The target is a STAS/SEC14 domain-containing protein from Cytophagales: MERIYESKFQSYTLDQDKSYLQAHWSDESEMMVDQDFKDEMEAELKYVEAYKVTKYLIDTLKFGFVINPALQAWTDKHINKKLDELGLQKLAYIVSQDFISQLSIKQTMNESEKQNYETRFFTSLEEAEAWLFA

The starting design is a 73-residue minibinder with three helices: QPSPAQQLAREFLAELRRIQRRRGSSRRLRYRIQMLEEYEEEFDDGDEDDDDGNSFFFLFLLAVYRFIRKLMK

The site centres on the target's loop from Thr60 to Asn68, its helical stretches around Gln72 and Phe99, and strand residues Tyr93 and Phe121. Every structure and binding verdict here comes from computation rather than experiment.

## Design 1: Y65E

Problem: What is the binding verdict on Y65E?

Solution: Indifferent, with no real change predicted, so Tyr65 stays. On binder helix 3, it rests against the target's Asp98, Phe99 and Gln102. Glutamate keeps the Phe99 contact and hydrogen-bonds to target Ser96, perhaps offsetting repulsion from Asp98.

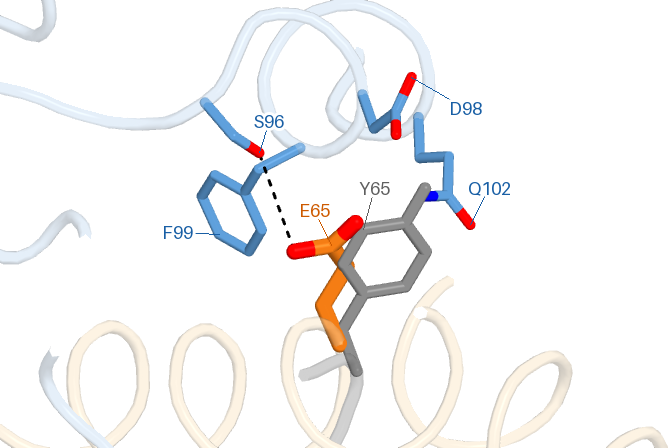
Y65E beside Ser96, Asp98, Phe99 and Gln102, with the old side chain gray, the new one orange and target residues blue. Each close-up shows one of several predicted models, with close polar atoms joined by dashes; a bond that most other predictions lack is treated as absent in the text.

## Design 2: L8F+R66K

Problem: What is the verdict on L8F+R66K?

Solution: Severely detrimental to predicted binding, and discarded. Leu8, on helix 1, lies against target Gln102 and Leu103. Arg66, on helix 3, forms a salt bridge with target Asp27 and a hydrogen bond to the Leu61 backbone. The variant finds no reliable pose, so its contacts cannot be compared.

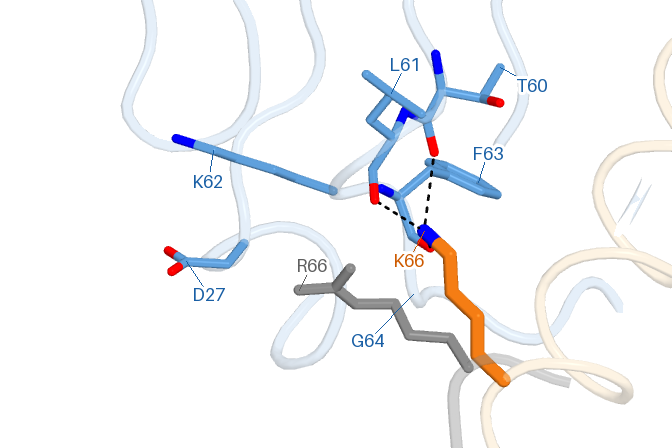
R66K near target Asp27 and residues Thr60 to Gly64.

## Design 3: N54E+R66N

Problem: Does N54E+R66N make binding tighter, looser or the same?

Solution: Looser in the model, so both are dropped. In the binder's loop, Asn54 has no steady partner and glutamate only grazes the target. Asn66 hydrogen-bonds to the backbone of target Thr60, Leu61 and Phe63 but loses the Asp27 salt bridge, a possible cost.

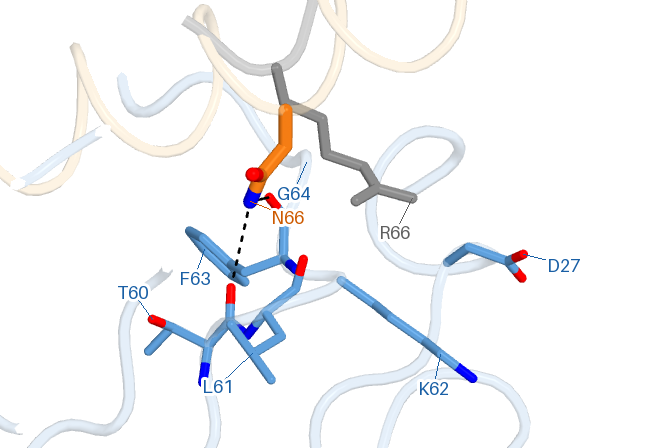
R66N with target Asp27, Thr60, Leu61 and Phe63.

## Design 4: F58M+F60H

Problem: Could you say whether F58M+F60H is favourable?

Solution: No, it is predicted to be highly unfavourable and is rejected. On helix 3, Phe58 meets target Leu103 and Phe121, while Phe60 covers target Val66. Polar histidine may suit that greasy surface poorly, but no dependable pose emerges and neither replacement is isolated.

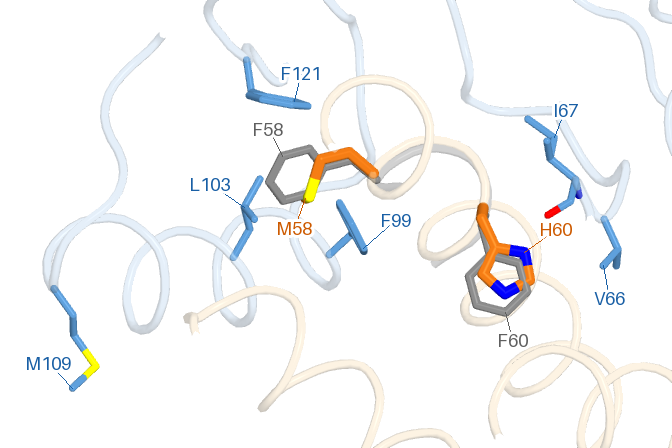
F58M+F60H among target Val66, Ile67, Leu103 and Phe121.

## Design 5: S55A+L62V

Problem: If the working design acquires S55A+L62V, which way does binding move?

Solution: Upward, as modelled, and this becomes the working design. On helix 3, Ser55 only brushes polar target residues, whereas alanine settles against target Tyr93. Val62 keeps leucine's contact with target Phe99 but leaves Thr60. Binder Leu8 now reaches Phe99 too. Small nonpolar side chains may seat the helix better, though the pair shares the credit.

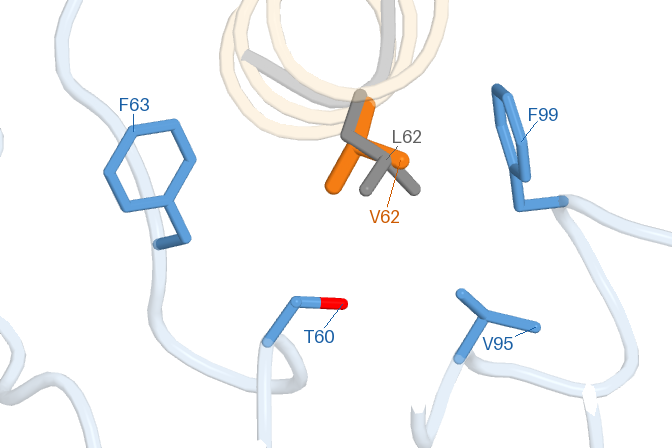
L62V with target Thr60, Phe63, Val95 and Phe99.

## Design 6: Y31R+F58I

Problem: What do Y31R+F58I mean for target engagement?

Solution: Weaker predicted engagement, so neither is kept. Tyr31, on helix 2, rests on target Val66, which arginine scarcely reaches. Ile58 holds the target's Phe99 and Phe121 but gives up Leu103 and Met109. Either loss of nonpolar contact could contribute.

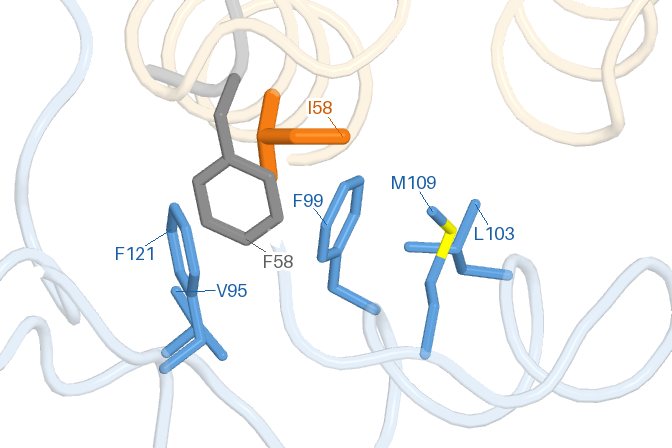
F58I amid target Phe99, Leu103, Met109 and Phe121.

## Design 7: D49E

Problem: What is the binding verdict on D49E?

Solution: Indifferent by prediction, so Asp49 stays. This loop residue has no steady partner, while the longer glutamate forms a salt bridge with target Lys114. A charge pair on a flexible loop may be worth little.

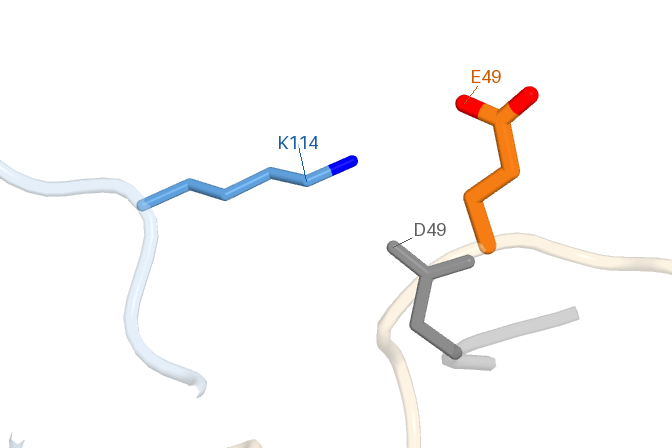
D49E and target Lys114.

## Design 8: L8F

Problem: What is the verdict on L8F?

Solution: Detrimental to computed binding, so Leu8 stays. Leucine fits against the target's Phe99, Gln102 and Leu103. Phenylalanine keeps only Leu103 and shifts toward Ser104 and Ile105, suggesting that a ring is too bulky for leucine's niche.

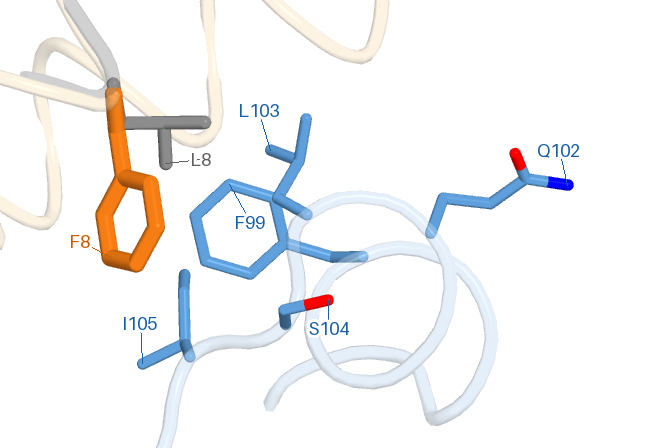
L8F beside target Phe99 and Gln102 to Ile105.

## Design 9: L8W+N54Q

Problem: Is binding tighter, looser or the same with L8W+N54Q?

Solution: Much looser, by prediction, and both are discarded. Trp8 touches target Leu103 and hydrogen-bonds to its backbone but, like phenylalanine, abandons Phe99 and Gln102. Asn54, which now lies against target Gln72 and hydrogen-bonds to Asp76, loses both contacts as glutamine.

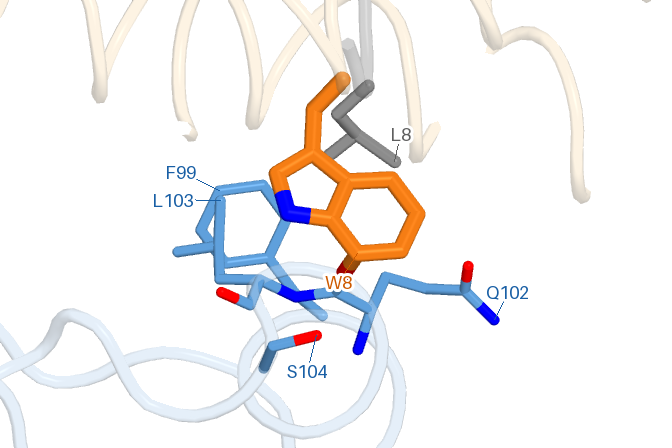
L8W near target Phe99, Gln102 and Leu103.

## Design 10: R66K

Problem: Could you say whether R66K alone is favourable?

Solution: No, the prediction is unfavourable, and Arg66 stays. Lysine keeps the salt bridge with target Asp27, but its backbone hydrogen bond moves from target Leu61 to Lys62. Charge alone seems insufficient: arginine's broad, branched tip may fit this loop better.

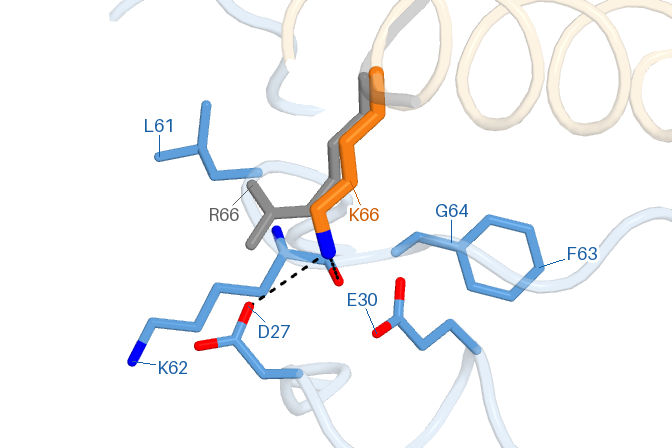
R66K with target Asp27, Leu61 and Lys62.

## Design 11: D50H

Problem: Suppose the working design acquires D50H: where does binding go?

Solution: Upward in the model, and His50 is carried forward. Asp50, in the binder's loop, has no steady partner, whereas the histidine ring lies against target Pro69. That contact, or removing a charge from a very acidic loop, may explain the gain.

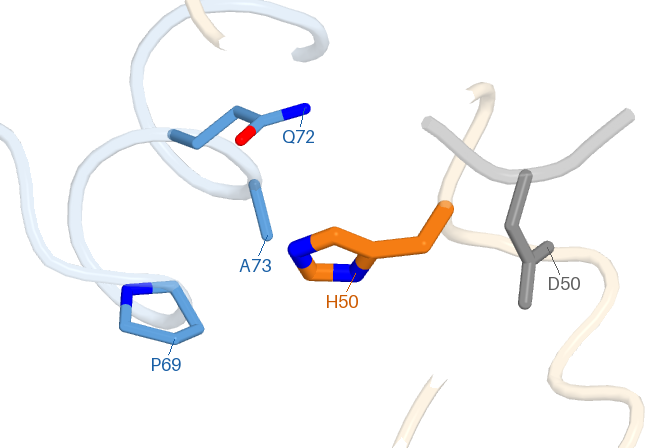
D50H beside target Pro69, Gln72 and Ala73.

## Design 12: F56L

Problem: How does F56L affect target engagement?

Solution: Stronger engagement is predicted, and Leu56 joins the working design. On helix 3, Phe56 touches the target's Phe37, Met41, Ile67, Thr75 and Asn80. Leucine meets only Gln72 and Thr75. The contacts do not explain the improvement, though a smaller side chain might relieve crowding.

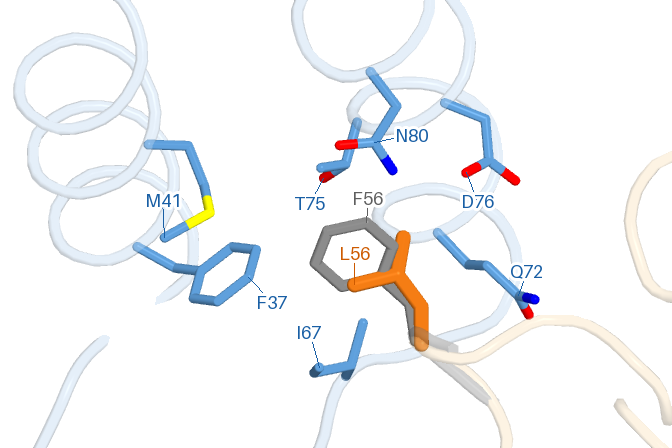
F56L among target Phe37, Met41, Ile67, Gln72, Thr75 and Asn80.

## Design 13: Y65F

Problem: What is the binding verdict on Y65F?

Solution: Indifferent, with predicted binding about level, so Tyr65 remains. Phenylalanine meets the same target residues, Asp98, Phe99 and Gln102, suggesting that the hydroxyl adds little.

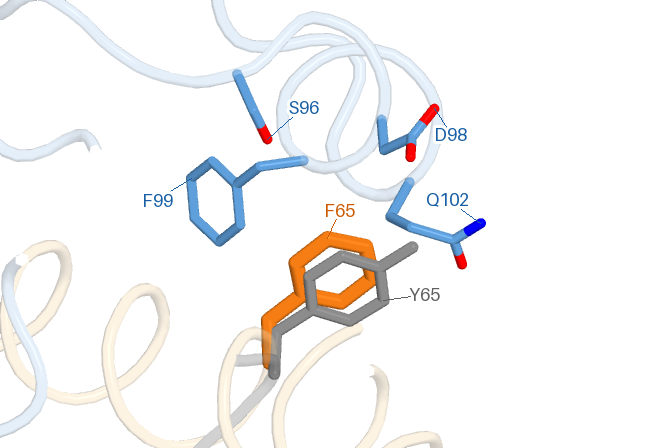
Y65F against target Asp98, Phe99 and Gln102.

## Design 14: Y39Q

Problem: What is the verdict on Y39Q?

Solution: Strongly detrimental in the model, so Tyr39 stays. From helix 2, tyrosine hydrogen-bonds to target Gln72 and the backbone of Ile67 and Asn68, while resting on Asn68 and Pro69. Glutamine keeps the packing but none of these bonds, probably lacking the reach and rigidity to make them.

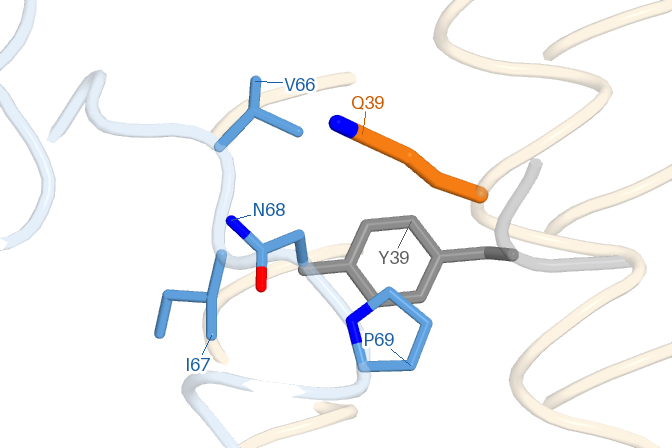
Y39Q beside target Val66 to Pro69, with the old binder laid onto the new pose.

## Design 15: M35T+F58I

Problem: Does M35T+F58I give tighter, looser or the same binding?

Solution: Tighter, as computed, and both enter the working design. On helix 2, Thr35 keeps methionine's contacts with target Val66 and Asn68, and nearby Glu38 gains target Pro69. Ile58 trades the target's Leu103 and Met109 for Phe99, retaining Phe121. F58I also appears in the weaker Design 6, so its partner or background evidently matters, and neither replacement earns sole credit.

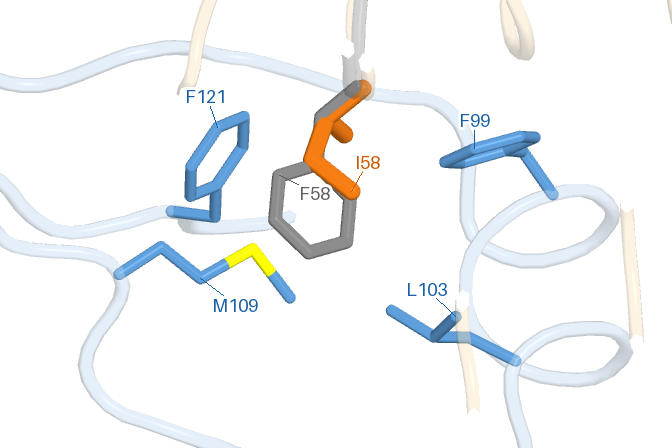
F58I with target Phe99, Leu103, Met109 and Phe121.

## Design 16: D52S+N54E

Problem: Could you say whether D52S+N54E is favourable?

Solution: It is neutral by prediction and is not kept. Ser52, replacing an unengaged loop aspartate, just skims target Asp76. Glu54 gives up asparagine's contacts with target Gln72 and Asp76 and approaches the like-charged Glu111. A new hydrogen bond from the binder's Gly53 backbone to Gln72 may compensate.

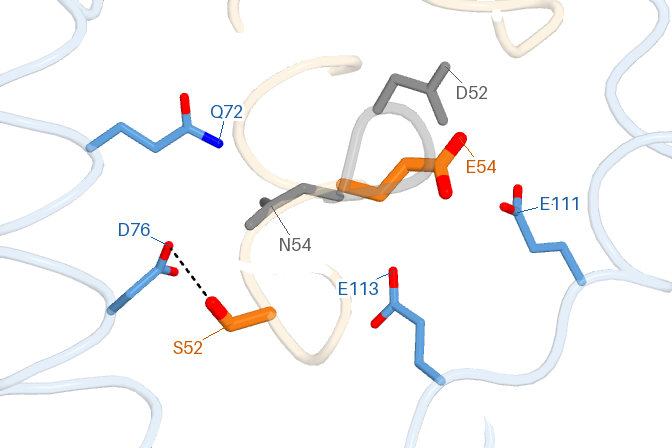
N54E+D52S near target Gln72, Asp76, Glu111 and Glu113.

## Design 17: D49E+D52S

Problem: Were the working design to acquire D49E+D52S, how would binding move?

Solution: Predicted binding stays flat, and the working design stands. Neither loop aspartate has a steady partner. Glu49 only grazes target Asp76 and Ser52 finds no lasting contact, so little changes.

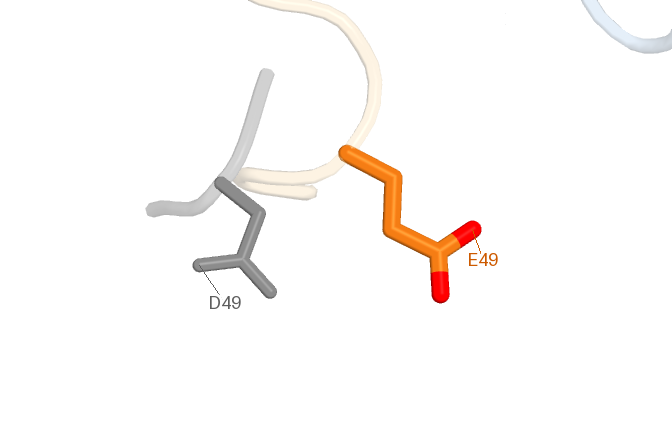
D49E, with the old binder laid onto the new pose and no target residue close enough to draw.

## What the target wants

The best overall is Design 15, carrying M35T+D50H+S55A+F56L+F58I+L62V: QPSPAQQLAREFLAELRRIQRRRGSSRRLRYRIQTLEEYEEEFDDGDEDHDDGNALFILFLVAVYRFIRKLMK

Its modelled interface is confident, and its predicted binding is far better than the starting design's.

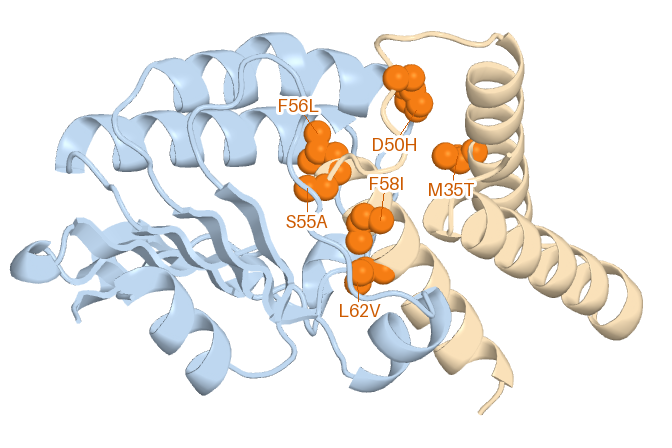
The final complex, with the target pale blue, the binder pale orange and side chains that differ from the start as orange spheres.

The predictions favour a nonpolar face on helix 3, built largely from modest side chains. Binder Ala55 and Leu59 meet target Tyr93, Leu56 meets Gln72 and Thr75, and Ile58, Leu61 and Val62 gather around Phe99. Binder Leu8 joins them there, while Tyr31, Thr35 and Phe60 cover target Val66.

Around this core, they favour precise polar contacts with the target's loop backbone: tyrosine at binder position 39, reaching Ile67 and Asn68, and arginine at 66, reaching Leu61 and Phe63. Histidine is preferred to aspartate at 50, where it finally hydrogen-bonds to target Gln72.

They argue against aromatic bulk at binder position 8, glutamine at 39, lysine at 66, and the pairs F58M+F60H and Y31R+F58I. Positions 49, 52 and 65 appear tolerant of the replacements tried, and extra contacts alone do not ensure better predicted binding.